# Minibinder substitutions against a Synechococcales LuxR-family protein

The target is a possible LuxR-family transcriptional regulator from Synechococcales, or one domain of it: MVSDIPLTPAEQRVSALLLQGLSNRAIAERLVISHRTVECHISRALAKTGCVNRLELALRMLTMPSTPA

The starting design is a helical minibinder of 90 residues: SLEERVRQMIELLKRQFRAEYRESGGDIIAAARYVLRAVRREGARARETGKNALMRYAQERSRLFPRAVALLERAERRADPAVAREFLAL

Predicted structure:
């Protein structure tokens, strides 16, 4: 099942920034990585979680009292 | 607080609604549908697994979250700028 595959630290970090409403460009700037790398992390996180879009992924991340931004 | 986190969640929904509205060329139904799809899926998962305490709180205790969902559902049924505006003013 896709939910059995954990997110990498990079995927978690990108997903957590989705909570702040940052665009892919803003996330790329914040993490000092390329826009394409951000897209790749989101795409991989969506595949692993079974989420249909970045908003669903962000909502799932809200469930976890993760590190504040 | 959970109340503050629900407000953060709603602000995220509003931001994503505006983004989809913009990208779709002003399609209120498409924007509402996009946001509702995510909310419905995570809400169902939260109920089934018991894991998403914030989503559970939003569904069961919050006044604001059910109102946001109801407005989105109305907007999904037909494009009504007044309904969309009310959602964005939450």
């Amino acid at each position: 099942m896709v939910s059995d595959i954990p997110l990498t630290p990079a995927e978690q970090r990108v997903s957590a920034l989705l909570l702040q409403g940052l665009s892919n460009r803003a996330i790329a700037e914040r993490l000092v990585i390329s826009h394409r790398t951000v897209e790749c992390h989101i795409s991989r996180a969506l595949a692993k979680t079974g989420c249909v879009n970045r908003l669903e992924l962000a909502l799932r991340m809200l469930t976890m009292p993760s590190t504040p931004a | 607080s959970l109340e503050e986190r629900v407000r953060q969640m709603i602000e995220l929904l509003k931001r994503q609604f505006r983004a989809e509205y913009r990208e779709s060329g002003g399609d209120i139904i498409a924007a509402a549908r996009y946001v509702l799809r995510a909310v419905r899926r995570e809400g169902a998962r939260a109920r089934e697994t018991g894991k998403n305490a914030l989503m559970r709180y939003a569904q069961e205790r919050s006044r604001l979250f059910p109102r946001a969902v109801a407005l989105l559902e109305r907007a999904e049924r037909r494009a009504d700028p007044a309904v969309a505006r009310e959602f964005l003013a939450l």

The site centres on a hydrophobic helix face formed by target L55, A58, L59 and L62. Beside it lie the target's charged E56 and R60, and loops carrying V52, N53 and T63. All structures and outcomes here are computed predictions, and real binding may differ.

Each mutant is compared with the parent sequence, the best design so far. Substitutions always refer to the binder.

## 1. Q8→L/L12→K/V39→I

On binder helix 1, L12 rests against target L55 and A58, while binder Q8 and V39 only graze the site. The mutant ranks far lower. K12 shifts to target L19 and L62, hydrogen-bonding to the L19 backbone. A charge in this hydrophobic patch is the likeliest cause.

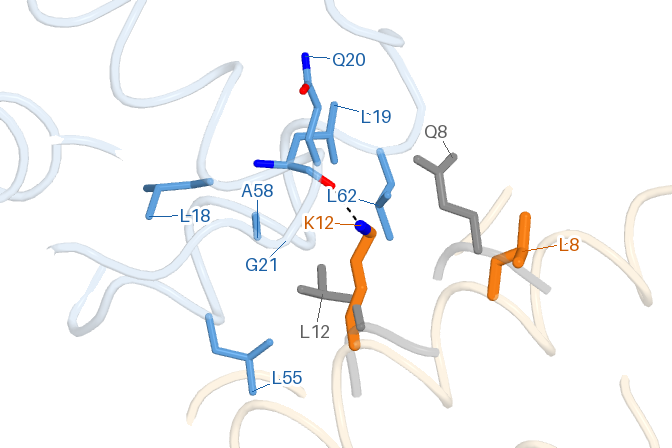
L12→K and Q8→L near target L19, L55 and L62, with old side chains gray, new ones orange and target residues blue. These views use one predicted model apiece and draw its polar contacts as dashes; the description keeps to bonds found in a majority of the models.

## 2. E42→R/N52→D/R63→P

Binder E42, on helix 2, pairs with target R60 but sits near the like-charged E56. Binder loop residue N52 touches target T63, and binder R63 has no lasting contact. The prediction is essentially unchanged, and the parent sequence stays. R42 pairs with target E56 but now neighbours R60, apparently an even trade, while D52 hydrogen-bonds to target T63.

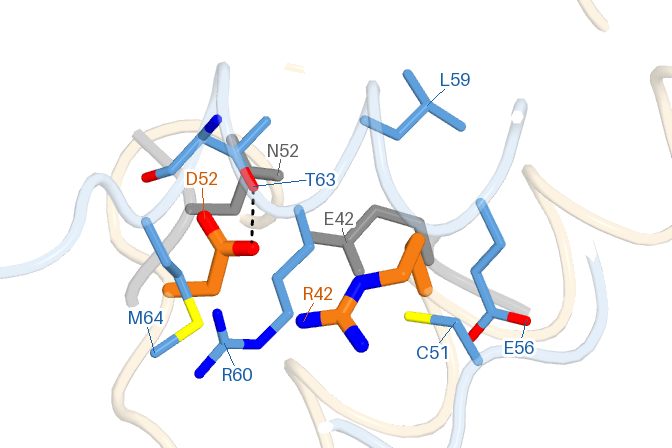
E42→R and N52→D beside target E56, R60 and T63.

## 3. L13→I/A38→F/E42→Q

Binder L13 touches target L55 and L59, binder A38 lies against target L55 and E56, and E42 pairs with target R60. The predicted loss is large, with no reliable placement of the binder. Phenylalanine may not fit the alanine's space, though the salt bridge is also removed.

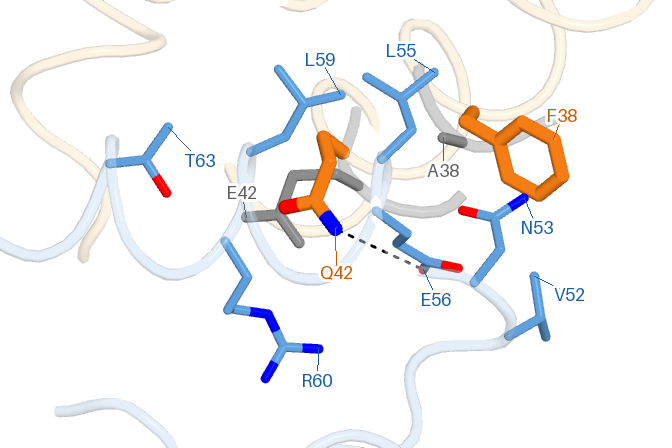
A38→F and E42→Q with target L55, E56 and R60.

## 4. R41→H/R45→M

On helix 2, R41 forms a salt bridge with target E56 and a hydrogen bond to the target's G50 backbone. R45 lies against target R60. This mutant comes out ahead in the prediction and becomes the parent sequence. H41 hydrogen-bonds to target E56 and still touches V52, while M45 meets target V2. Relief of repulsion from R60 may contribute, but neither substitution is tested alone.

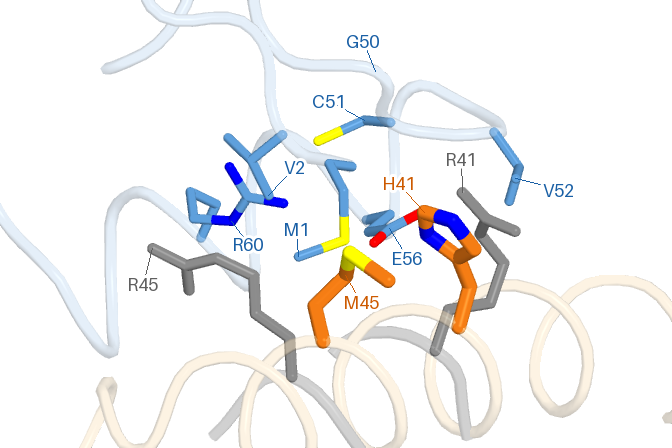
R41→H and R45→M with target V2, V52, E56 and R60.

## 5. H41→E/L54→Y

Binder H41 hydrogen-bonds to target E56, and L54 on helix 3 touches target T63. Predicted affinity falls sharply, and the binding position becomes uncertain. E41 would put a negative charge beside E56, a plausible cause, although the tyrosine may also matter.

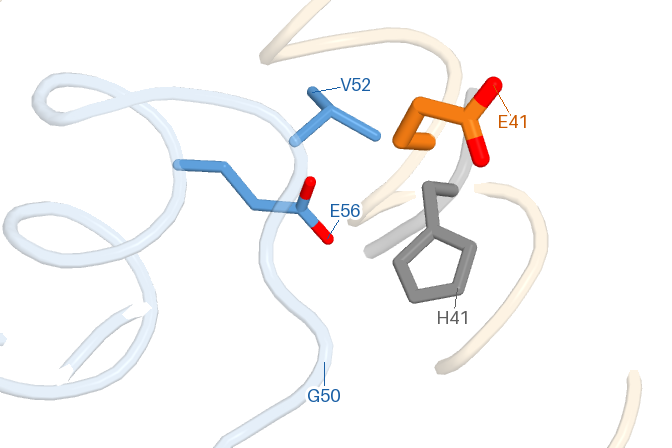
H41→E near target G50, V52 and E56.

## 6. Y34→W/H41→R/E42→W

Along helix 2, Y34 hydrogen-bonds to target N53 and the L55 backbone, H41 engages target E56, and E42 pairs with target R60. The combination is predicted to be very damaging, leaving no dependable complex. Since R41 is accommodated in the starting design, the bulky tryptophans are the stronger suspects.

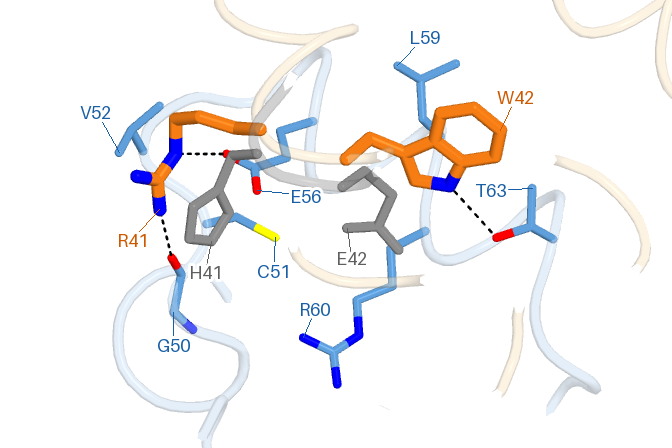
E42→W and H41→R around target V52, E56 and R60.

## 7. L13→Y/V35→A/R37→G

Binder L13 and V35 both touch target L55, and R37 leans on target V52. The mutant falls far behind in the prediction and cannot be placed reliably. Packing around L55 may be disturbed, and glycine may destabilize helix 2.

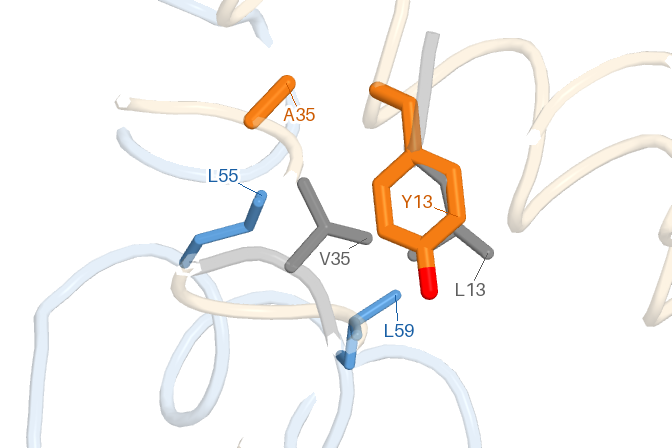
L13→Y and V35→A beside target L55 and L59.

## 8. M9→N/A19→T/Y34→F

Binder M9 spans target L59, L62 and T63, Y34 engages target N53 and L55, and A19 has no lasting contact. A large predicted loss follows, with the docking unresolved. Asparagine is shorter and more polar than methionine, and phenylalanine lacks the hydroxyl that bonds to the L55 backbone. Either could be responsible.

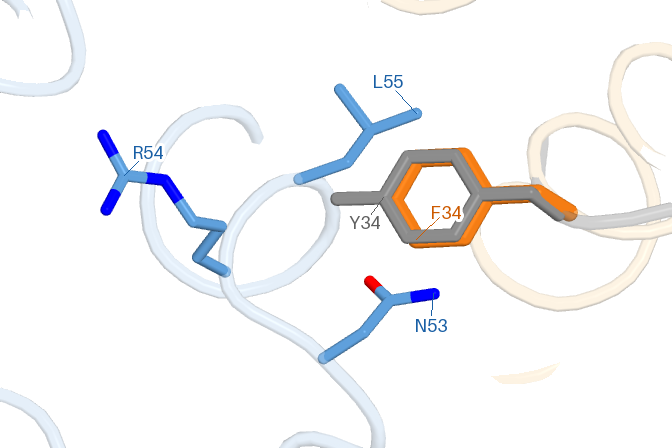
Y34→F, overlaid on the earlier design's pose, with target N53, R54 and L55.

## 9. L54→F/M55→W

On binder helix 3, L54 touches target T63 and M55 touches target L59. The pair ranks much lower. Both new rings settle against T63, while binder R5 and N52 lose their hydrogen bonds to target L62 and T63. The added bulk seems to displace this edge of the interface.

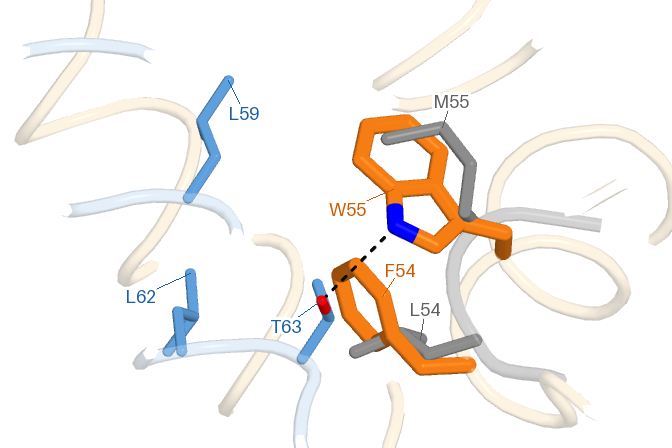
L54→F and M55→W near target L59, L62 and T63.

## 10. Q16→T/A38→W/E42→R

Binder Q16 and A38 contact target L55, and E42 pairs with target R60. Predicted affinity drops steeply, and no clear binding mode emerges. R42 is tolerated in mutant 2, so crowding by W38 is a likelier cause, with T16 not excluded.

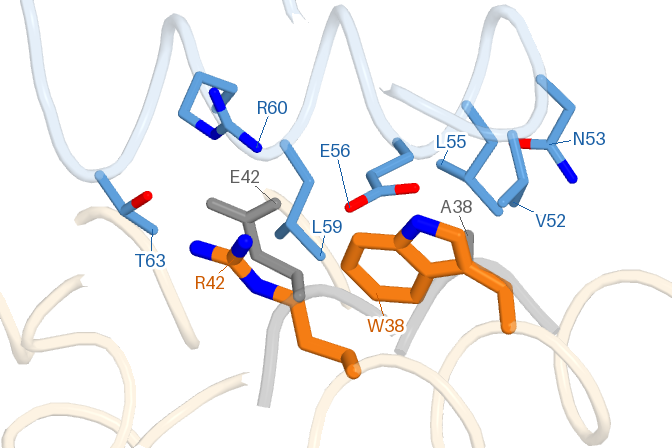
E42→R and A38→W, overlaid on the earlier design's pose, with target L55, E56 and R60.

## 11. A38→F/H41→R/N52→D

Binder A38 sits against target L55 and E56, while binder H41 and N52 hydrogen-bond to target E56 and T63, respectively. This mutant ranks far lower, with no trustworthy placement. R41 and D52 are each accommodated in earlier designs, which points to the ring at position 38.

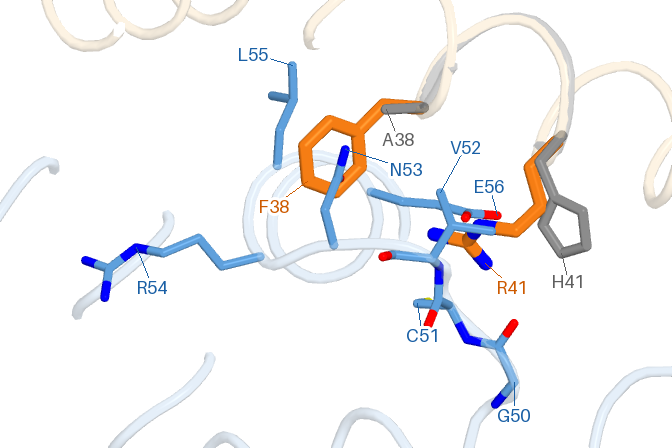
A38→F and H41→R, overlaid on the earlier design's pose, with target V52, L55 and E56.

## 12. A38→H/N52→Q/M55→T

Binder A38 meets target L55 and E56, N52 meets target T63 and M64, and M55 meets target L59. The result is a large predicted loss and an ill-defined complex. Every mutant that enlarges A38 fares this way, suggesting a tight space, though none changes it alone.

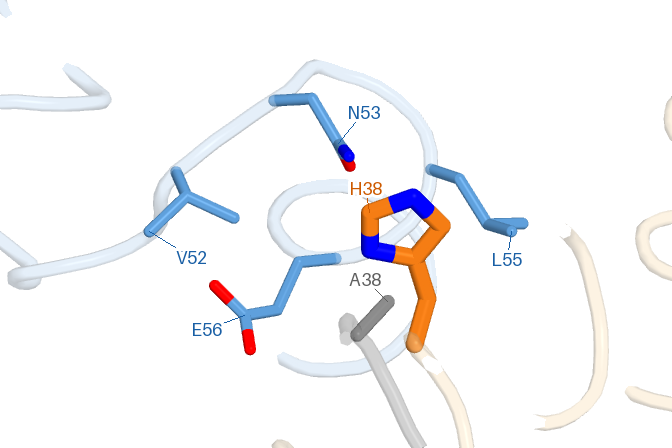
A38→H among target V52, N53, L55 and E56.

## 13. Y34→R/V35→W

Binder Y34 and V35 both lie against target L55, and Y34 also covers target N53. The mutant comes out far behind in the prediction. R34 keeps only its backbone hydrogen bond to N53. W35 touches L55, but binder L12 and L13 no longer do, so the enclosure around that leucine appears to open.

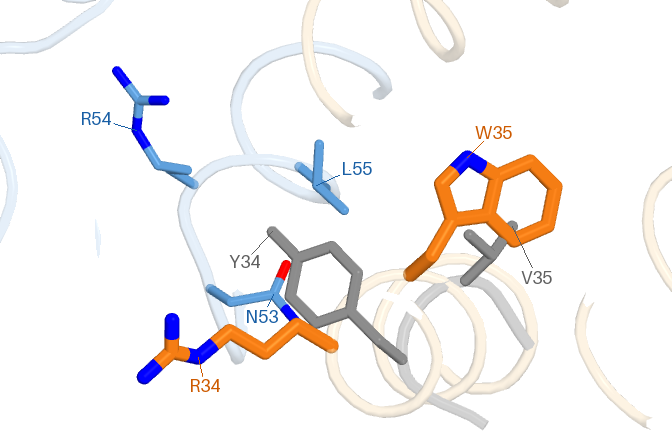
Y34→R and V35→W beside target N53, R54 and L55.

## 14. Q16→Y/E42→R/N52→D

On helix 1, Q16 touches target L55. Binder E42 pairs with target R60, and N52 hydrogen-bonds to target T63. Predicted affinity rises, and all three substitutions enter the parent sequence.

Y16 lies across target G21, R54, L55 and A58 and hydrogen-bonds to the target's L18 backbone. R42 pairs with target E56, and D52 retains the bond to T63. Those two substitutions bring no net change in mutant 2, so the tyrosine's broad ring and hydroxyl probably explain the gain, although the backgrounds differ.

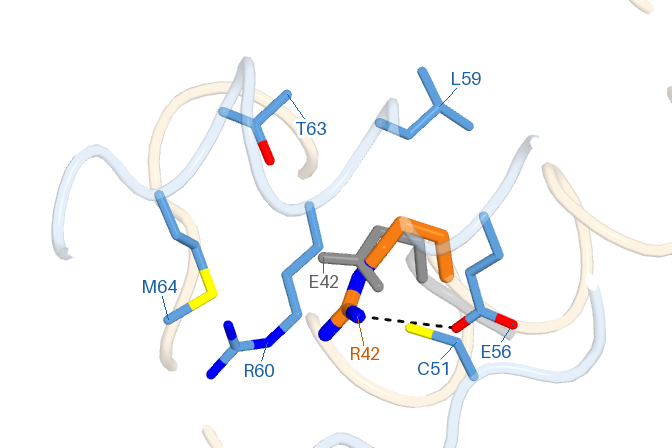
E42→R with target E56, L59 and R60.

## 15. L13→I/A19→I/P66→Q

Binder L13 touches target L55 and L59, whereas A19 on helix 1 and P66 on helix 4 have no lasting target contact. The set is predicted to be advantageous and is carried forward. I19 reaches target G21, I13 only brushes the two leucines, and Q66 stays off the interface. The new nonpolar contact may help, as may removing a proline from a helix, but the contacts cannot separate these effects.

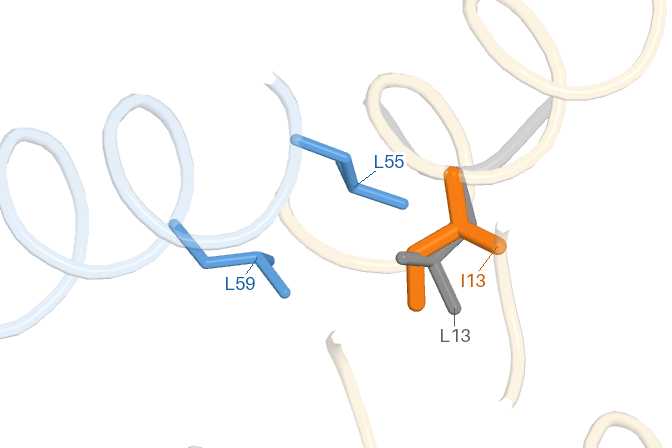
L13→I next to target L55 and L59.

## 16. M9→S/I19→Y/H41→Y

Binder M9 covers target L62 and T63, I19 touches target G21, and H41 hydrogen-bonds to target E56. The mutant ranks much lower. S9 hardly reaches the target, Y19 moves to target S23, and Y41 touches E56 without the hydrogen bond. Lost hydrophobic cover and lost polar pairing may both contribute.

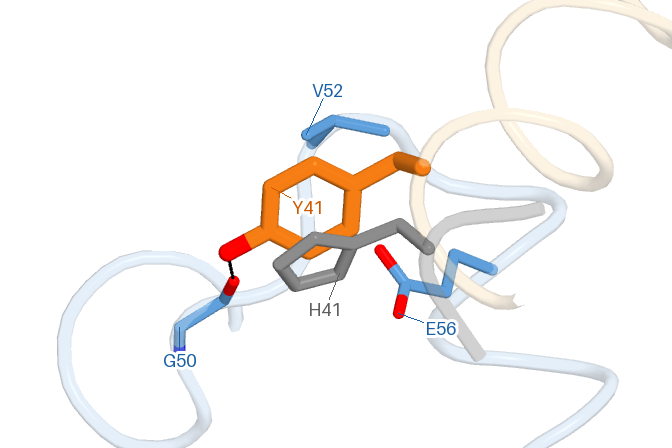
H41→Y near target G50, V52 and E56.

## 17. V35→S/R42→G/D52→E

Binder V35 touches target L55, R42 pairs with target E56, and D52 hydrogen-bonds to target T63. The mutant comes out behind in the prediction. S35 and G42 make only faint contact, while E52 keeps the T63 bond and adds a salt bridge to target R60. That bridge apparently does not repay the losses at L55 and E56.

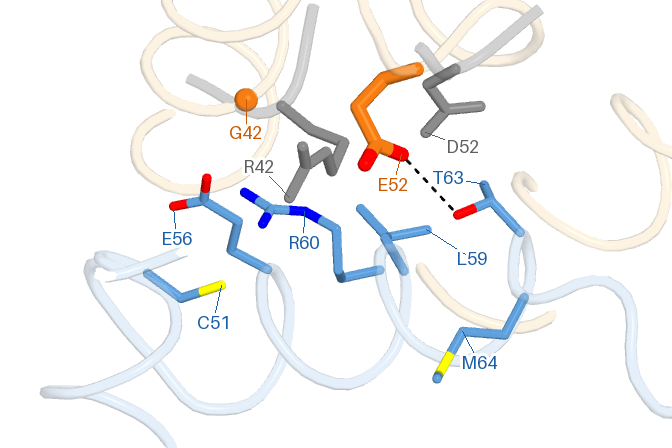
R42→G and D52→E with target E56, R60 and T63.

## The resulting design

Mutant 15 is the best overall and ranks far higher than the start, with a confidently predicted interface. It carries L13→I/Q16→Y/A19→I/R41→H/E42→R/R45→M/N52→D/P66→Q.

Its sequence is: SLEERVRQMIELIKRYFRIEYRESGGDIIAAARYVLRAVRHRGAMARETGKDALMRYAQERSRLFQRAVALLERAERRADPAVAREFLAL

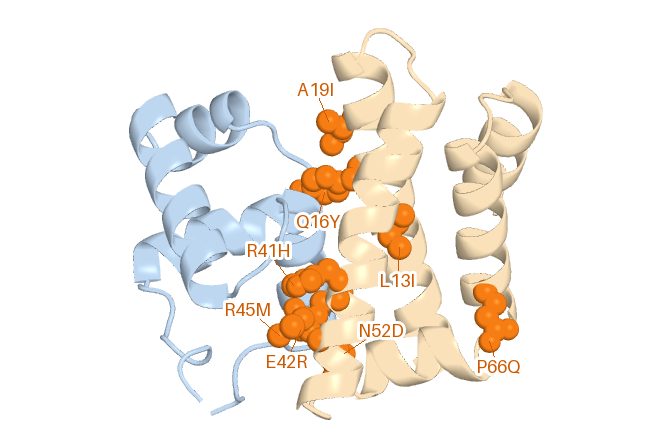
The final complex, with the target pale blue, the binder pale orange and side chains that differ from the start as orange spheres.

## What the predictions favor

The predictions favor a snug nonpolar enclosure for target L55, built from binder L12, V35 and a small A38, with M9 covering target L62. Tyrosines at binder positions 16 and 34 combine packing with hydrogen bonds to the target backbone, and I19 extends the contact at target G21.

At the polar rim, they favor partners for target E56, here binder H41 and R42, although glutamate at 42 can pair with target R60 instead. Binder R5 and an aspartate or asparagine at 52 supply hydrogen bonds to the target's L62 backbone and T63.

The features to avoid are inferred from combined substitutions. On the binder, they are bulk at 38, charge at 12, an acid at 41, short polar residues at 9, replacement of Y34 or V35, and large aromatics at 54 and 55.